Substitutions in a helical minibinder against an adhesin head GIN domain

The starting design is a 77-residue minibinder that lays its first and third helices across strands and loops of the target, an auto-transporter adhesin head GIN domain-containing protein from Imperialibacter. All structures and effects described here come from a structural model and are plausible predictions that no measurement has verified.

Target sequence: MKFEGDSKSSDLLIGNFGDVEFIANGQFDLAGMIYNPKGAVEFDIAGTGAVSFNGICRKLTVKNASGNCRLDFSKLNCKEVKFISVEGGSQVIIGATRFISEAILKDDAILQCSDKTILINYTVSDKSQIERMPKMAS

Starting design: DFLLRMFVPAADFLMDQARDLGEALGADPEATEDVLRTLERRKEDVKRRASRMSDAEKIRAMKELTDVFNDWYRRNI

Here is the predicted structure of the unmutated complex.
């Protein structure tokens, strides 16, 4: 799925049993639900705006997050998460996952995850950071 | 019925996730058992009522499944 120029959508429903790729560039405000319990979902995001998906997927891959974008996956349930390139002023937040297999961050990028999330490999350079968030008191 | 075919694997996914994360990350065993029981009850309720549910009702049921899991995760992990 590809979104170019000025894109806004708030009720996307993505259901699939195979692999899905989202490509967005320019300016965007995309929100929806992903239900892909057996497949991978990939994001290639470049530009300014917000992307927010809840639901489930077996594997979440952020191939690219660049520019000034915010990726909110805090309510997206994954078995595995991978960040191939998170750069620029990009901010990414994830929710429940068994592990993050790889995270490569540079520039001013921020990745937010639980302090209990297992993070196997990572490279944090420039002014980028991985923010480990504690459990909120109930 | 594509939504029903997606709903059952989604429910099973969330139950597996709650079981695995609850054990690995030290959630309260009673809270984990409660969320598993709730997810299974909701799965079976939707299976029974699917022929009487609109697509909008099925989508709402999927959102409610994920909300149940996310609430447990936030409180216990």
């Amino acid at each position: 799925m590809k979104f170019e120029g000025d894109s806004k959508s708030s009720d996307l429903l993505i259901g699939n049993f195979g692999d899905v790729e989202f490509i967005a560039n320019g300016q965007f405000d995309l929100a929806g639900m992903i239900y892909n319990p057996k497949g991978a979902v990939e994001f290639d995001i470049a530009g300014t705006g917000a992307v927010s998906f809840n639901g489930i997927c077996r594997k979440l891959t952020v191939k690219n997050a660049s520019g000034n974008c915010r990726l909110d996956f805090s309510k997206l349930n994954c078995k595995e998460v991978k960040f191939i390139s998170v750069e620029g002023g990009s901010q990414v937040i994830i929710g429940a996952t068994r592990f993050i297999s790889e995270a490569i961050l540079k520039d001013d990028a921020i990745l937010q995850c639980s302090d209990k999330t297992i993070l196997i490999n990572y490279t944090v350079s420039d002014k980028s950071q991985i923010e480990r968030m504690p459990k909120m008191a109930s | 019925d594509f939504l029903l075919r997606m709903f059952v694997p989604a429910a099973d996914f969330l139950m597996d996730q709650a079981r695995d994360l609850g054990e690995a990350l030290g959630a309260d065993p009673e809270a984990t058992e409660d969320v598993l029981r709730t997810l299974e009850r909701r799965k079976e309720d939707v299976k029974r009522r699917a022929s009487r549910m609109s697509d909008a009702e099925k989508i709402r049921a999927m959102k409610e499944l994920t909300d149940v899991f996310n609430d447990w995760y936030r409180r216990n992990i």

On helix 1, binder F2, M6 and P9 rest against target G15, F17, Y35 and P37. Binder F13 lies among target P37, I56, C57, N77, C78 and K79, with L14 alongside. Further on, binder Q17, D20 and L21 gather around target R98, and L25 reaches target K116. On helix 3, binder I59, M62, K63 and T66 meet the strand residues L13, M33 and Y35, while F69, N70 and Y73 cover target loop residues K75, N77, G95 and A96. This design is the first running best, and each step modifies, and is compared with, the running best of the moment.

1. Given D20S/I59R, predicted binding stays about level. On helix 1, serine gives up the aspartate's salt bridge to target R98 and hardly reaches that residue. On helix 3, arginine only grazes target L13, where isoleucine packed. Binder K63 also leaves target M33, while binder R75 gains a backbone hydrogen bond to target K135. Either the lost contacts are worth little or the gain offsets them. The starting design remains the running best.

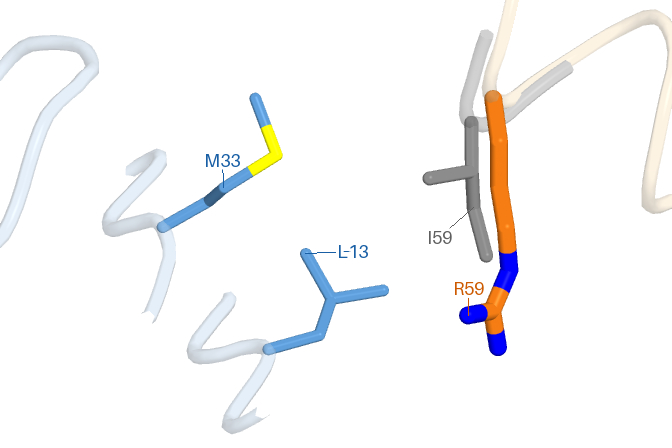
I59R near target L13 and M33, with the old side chain in gray, the new one in orange and the target's residues in blue. Only one of the repeated predictions is pictured each time, with dashes for its possible hydrogen bonds; the text counts only contacts that most of the models share.

2. The change is F13V, and the computed verdict is destabilizing for binding. Valine keeps target P37 and I56 but loses C57, N77, C78 and K79. A short, branched side chain probably cannot span the loops that the phenyl ring covers, and new packing by binder M6 does not make up the difference. F13 stays.

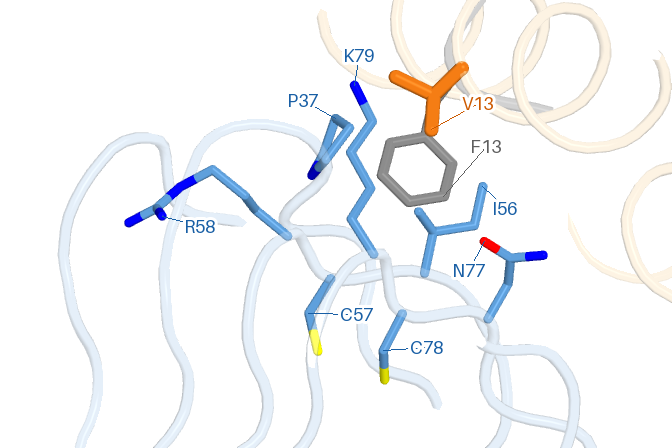
F13V among target P37, I56, C57, R58, N77, C78 and K79.

3. With F13Q/M62W, the binder is predicted to bind far more weakly than the running best. Glutamine hydrogen-bonds to target N77 and the backbone of C57, but no longer packs against P37 or C78. On helix 3, tryptophan keeps target Y35 and adds I56, yet the backbone hydrogen bond from position 62 to Y35 goes, and binder M6 and T66 both lose their packing on Y35. Polar bonds may be a poor exchange for the ring, and the indole may crowd its neighbours, but the two effects cannot be separated. Neither substitution is kept.

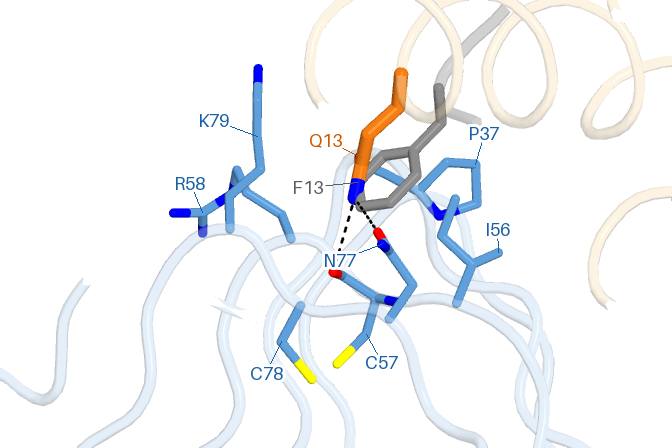
F13Q with target P37, I56, C57, R58, N77, C78 and K79.

4. Carrying R5T/T66K, the binder is expected to attach less firmly. Binder R5 only brushed target F17, and its replacement makes a backbone hydrogen bond to target Y35. In the middle of helix 3, lysine trades the threonine's packing on target Y35 and G55 for a hydrogen bond to N54. Binder F2, M6 and L14 shed contacts too. A long, charged side chain may fit badly against a ring and a glycine, though R5T could share the blame. The pair is dropped.

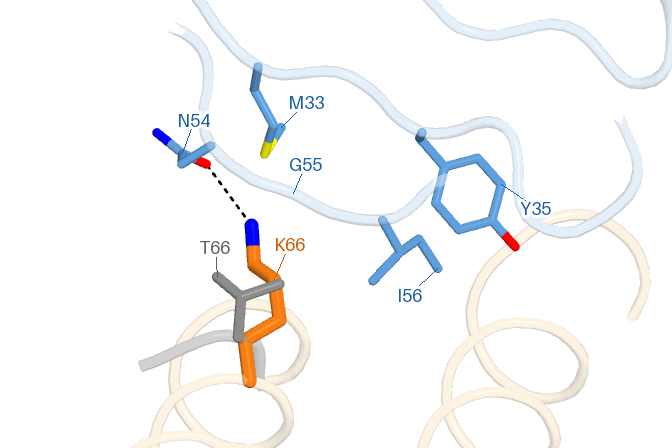
T66K beside target M33, Y35, N54, G55 and I56.

5. Predicted binding drops sharply with F13M/L14R. The model finds no reliable placement for this binder, so there are no new contacts to read. The original side chains both lay against target I56 and N77, and replacing the ring while putting a charge beside it plausibly disrupts that whole patch. The starting design still stands.

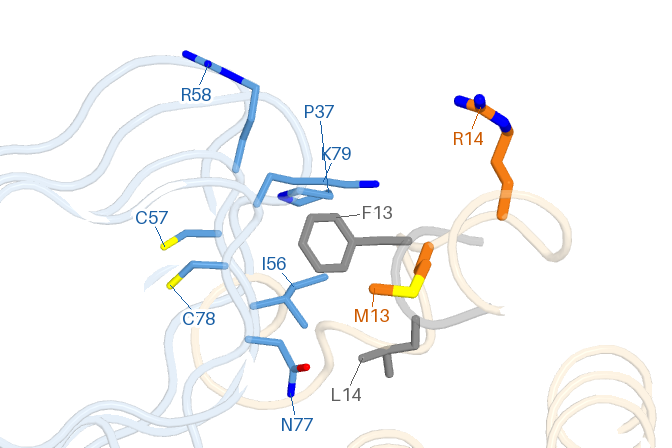
F13M/L14R laid onto the earlier design's pose, with target P37, I56, C57, R58, N77, C78 and K79.

6. For D20E/T66N, the modelled verdict is stabilizing. Glutamate still lies against target R98, though without the salt bridge. Asparagine preserves the threonine's packing on target Y35 and G55 and adds a hydrogen bond to Y35. Near the binder's C-terminus, R74 gains a backbone-to-backbone hydrogen bond with target M136, and I77 settles on target K116. The compact amide, adding a bond without sacrificing fit, looks the likelier source of the gain, although this step alone cannot show it. Both substitutions enter the running best.

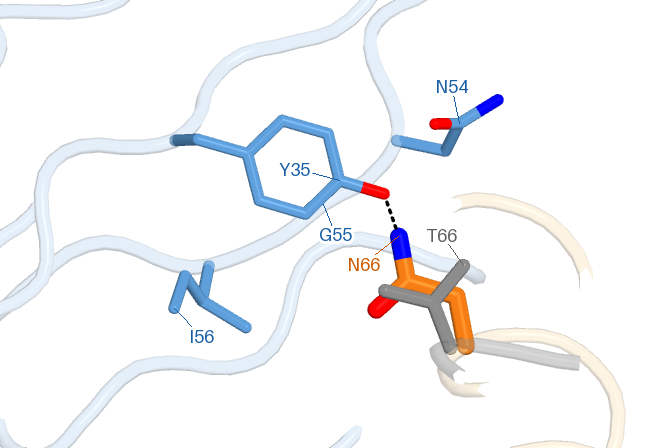
T66N with target Y35, N54, G55 and I56.

7. The L25I variant binds more weakly than the running best in the prediction. In the running best, this helix 1 leucine touches both target K116 and I118, whereas isoleucine reaches only K116. Binder Q17 and E20 pick up polar contacts with target K79, to no net benefit. Branching close to the backbone may shorten the side chain's reach or suit the helix less well. L25 is retained.

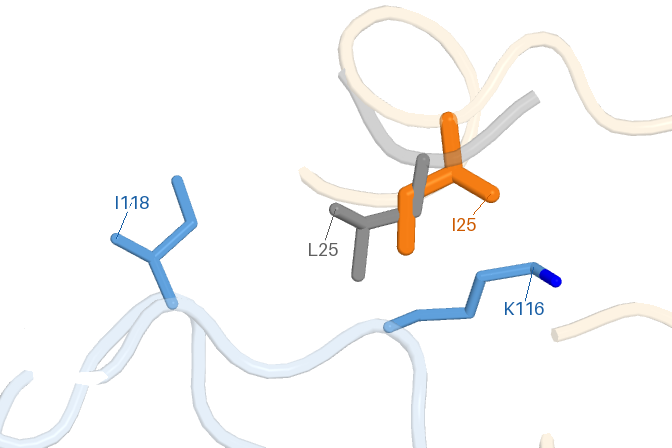
L25I next to target K116 and I118.

8. Carrying R74Y, the binder should attach more firmly, according to the model. Near the end of helix 3, the arginine packed against target M136 and shared a backbone hydrogen bond with it. Tyrosine lets go of M136 and hydrogen-bonds to the backbone of target S74 instead. A rigid ring tipped with a hydroxyl probably makes a better anchor on this loop than the earlier contact near the target's chain end. R74Y joins D20E/T66N in the running best.

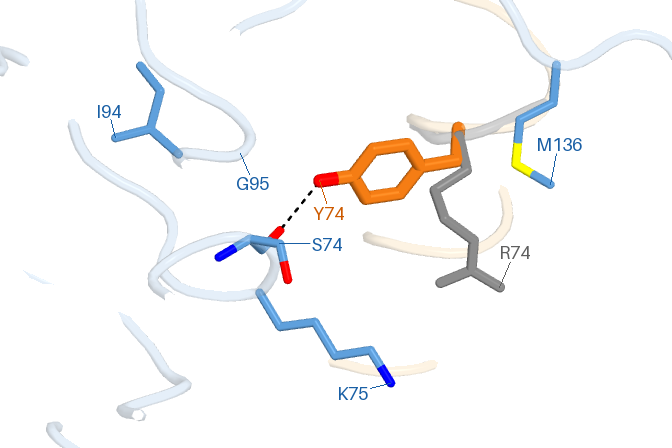
R74Y with target S74, K75, I94, G95 and M136.

9. Given Q17K/I77Q, computed binding falls. Binder Q17 hydrogen-bonded to target N77, R98 and the backbone of C78. Lysine keeps the C78 bond and adds one to the backbone of A96, but loses the other bonds and brings a positive charge near R98. At the binder's last residue, glutamine leaves target K116 for K135 and M136. Binder L25 also loses target I118, and Y73 loses target G95. Either substitution could be responsible, and neither is carried forward.

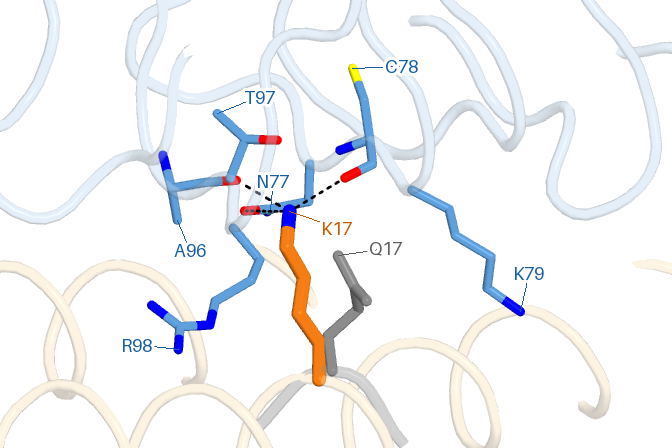
Q17K among target N77, C78, K79, A96, T97 and R98.

10. K63Y comes out roughly neutral for predicted binding. On helix 3, tyrosine keeps the lysine's contact with target M33 and extends to N54. Around target Y35, hydrogen bonds from binder M62 and N66 give way to backbone bonds from M6 and A10. The ring seems to rearrange contacts without improving on them, and the running best is unchanged.

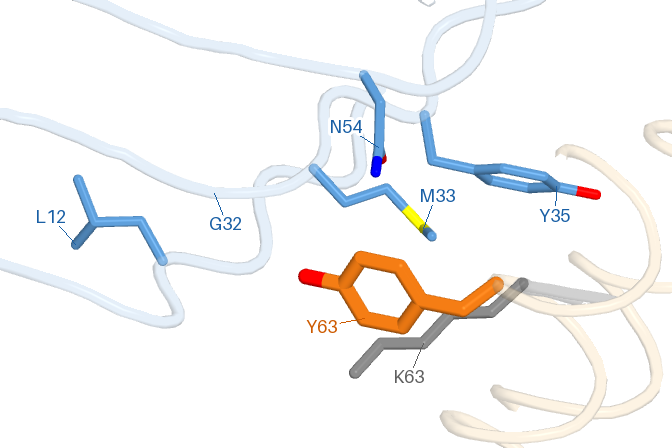
K63Y near target L12, G32, M33, Y35 and N54.

11. With I77E, the modelled binder binds more weakly than the running best. Isoleucine packed against target K116, while glutamate merely skims S114, K116, P134 and K135 and forms no salt bridge with either lysine. Packing by binder L21, L25 and I59 is lost as well. Since glutamine also left K116, the useful contact here is probably a nonpolar one with the lysine's aliphatic stem. I77 stays.

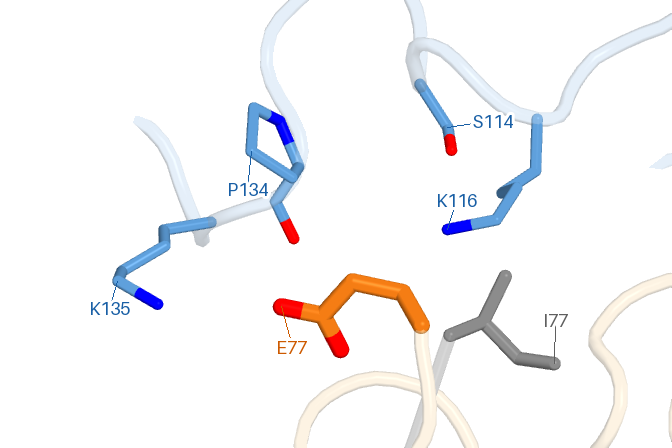
I77E near target S114, K116, P134 and K135.

12. Carrying the reversion E20D, the binder is expected to attach with about equal firmness. Aspartate restores the salt bridge to target R98 in place of the glutamate's packing. That bridge evidently offers little advantage, perhaps because water competes for it. The result also points to T66N as the main source of the gain in step 6. The running best keeps E20.

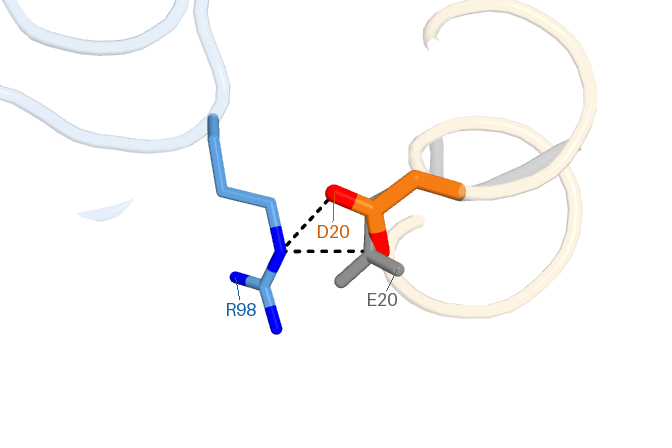
E20D beside target R98.

13. Predicted binding holds roughly steady with L25F. Phenylalanine keeps target K116 and exchanges I118 for R98. Binder Q17 loses its hydrogen bond to R98 and, along with E20, engages target K79. Isoleucine also lost I118 and fared worse, so that contact alone cannot explain both results; the ring may compensate by reaching R98. Leucine remains.

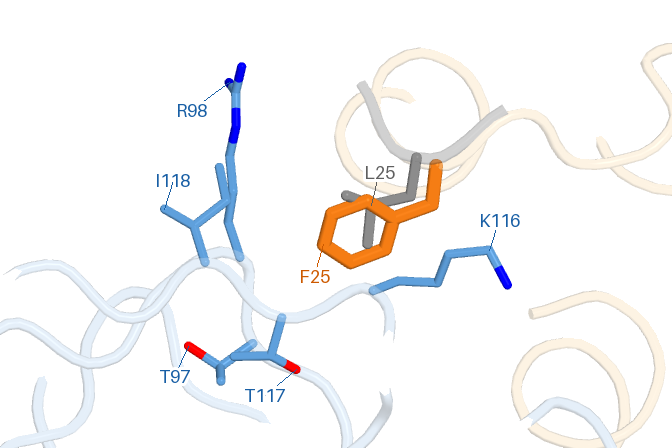
L25F with target T97, R98, K116, T117 and I118.

14. For F13N/M62Q, the computed verdict is destabilizing. Asparagine replaces the ring's broad packing with a hydrogen bond to the backbone of target P37. Glutamine at 62 stays on target Y35, hydrogen-bonds to it and adds M33, while binder E20, L25 and I59 lose contacts. The loss of the phenylalanine is the natural suspect, given step 2, though M62Q is not tested alone. Both are set aside.

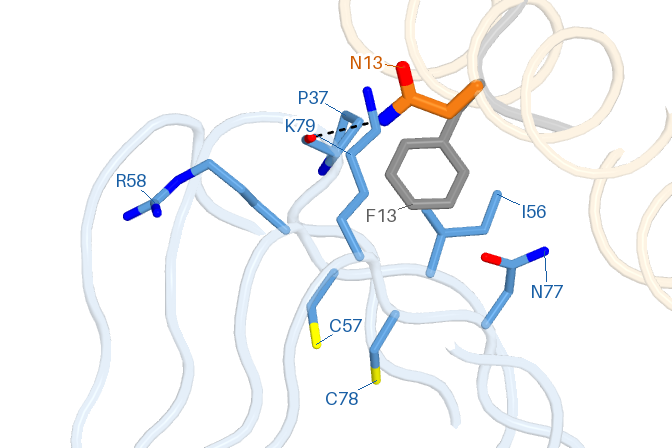
F13N among target P37, I56, C57, R58, N77, C78 and K79.

15. The Y74N variant is predicted to bind more weakly than the running best. Asparagine loses the hydrogen bond to the backbone of target S74 and makes only glancing contact with K135 and M136, and binder L25 slips off target I118. An amide can donate a hydrogen bond, but this one is presumably too short to reach the tyrosine's partner. Y74 is kept.

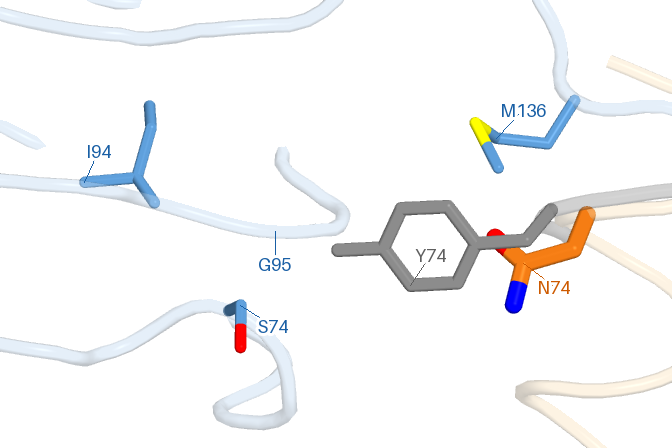
Y74N with target S74, I94, G95 and M136.

16. Carrying N66K/Y73F, the binder is expected to attach far less firmly. The model cannot position it with confidence, so the new contacts are unknown. Previously, binder N66 sat on target Y35 and G55, and Y73 on target G95 and A96. Lysine at 66 also featured in the weaker variant of step 4, which makes it suspect, but removing the tyrosine's hydroxyl may matter too. The pair is not adopted.

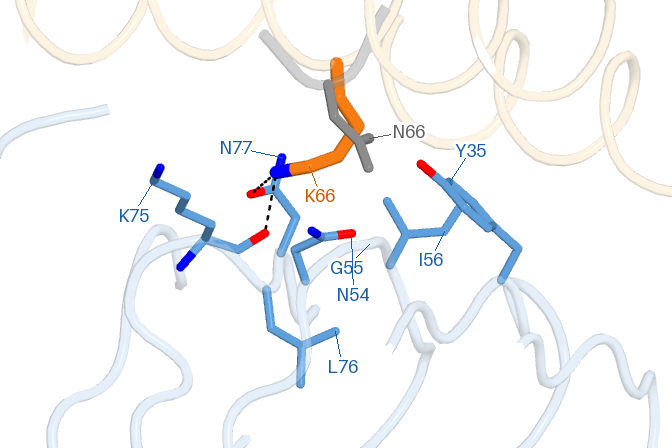
N66K with target Y35, N54, G55, I56, K75, L76 and N77.

The best design overall is the one from step 8, carrying D20E/T66N/R74Y. It is predicted to bind far better than the start, with a confidently modelled interface.

Final design: DFLLRMFVPAADFLMDQARELGEALGADPEATEDVLRTLERRKEDVKRRASRMSDAEKIRAMKELNDVFNDWYYRNI

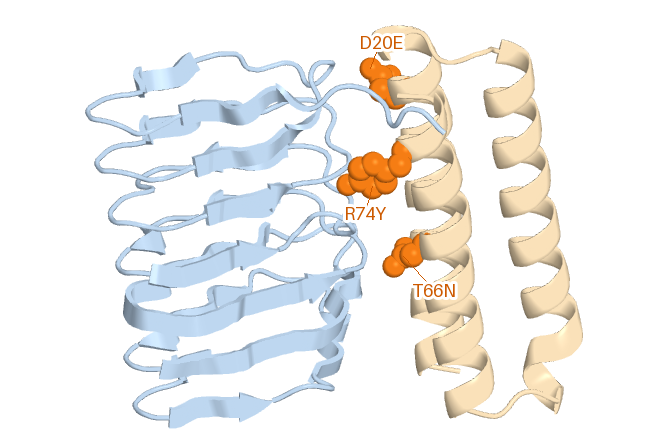
The final complex, with the target in pale blue, the binder in pale orange and the side chains that differ from the start as orange spheres.

On helix 1, the predictions favor a large aromatic side chain at binder position 13, spanning the target loops around P37, I56 and N77. Every variant without phenylalanine there does worse, although only valine is tried alone. The best design also keeps L14 beside it and Q17 bonded to target N77, C78 and R98, both changed only in pairs. Leucine or phenylalanine suits position 25 against target K116, whereas isoleucine does not.

On helix 3 and the tail, the predictions favor M62 and a compact asparagine at 66 against target Y35, and Y73 over target G95 and A96, though the evidence for these comes from paired changes. Single substitutions support a tyrosine at 74 that reaches the backbone of target S74, and a nonpolar residue at 77 on target K116. Positions 20, 59 and 63 appear tolerant. The predictions argue against small or polar residues at 13, lysine at 66, a short side chain at 74, and trading established packing for a hydrogen bond or a nearby opposite charge.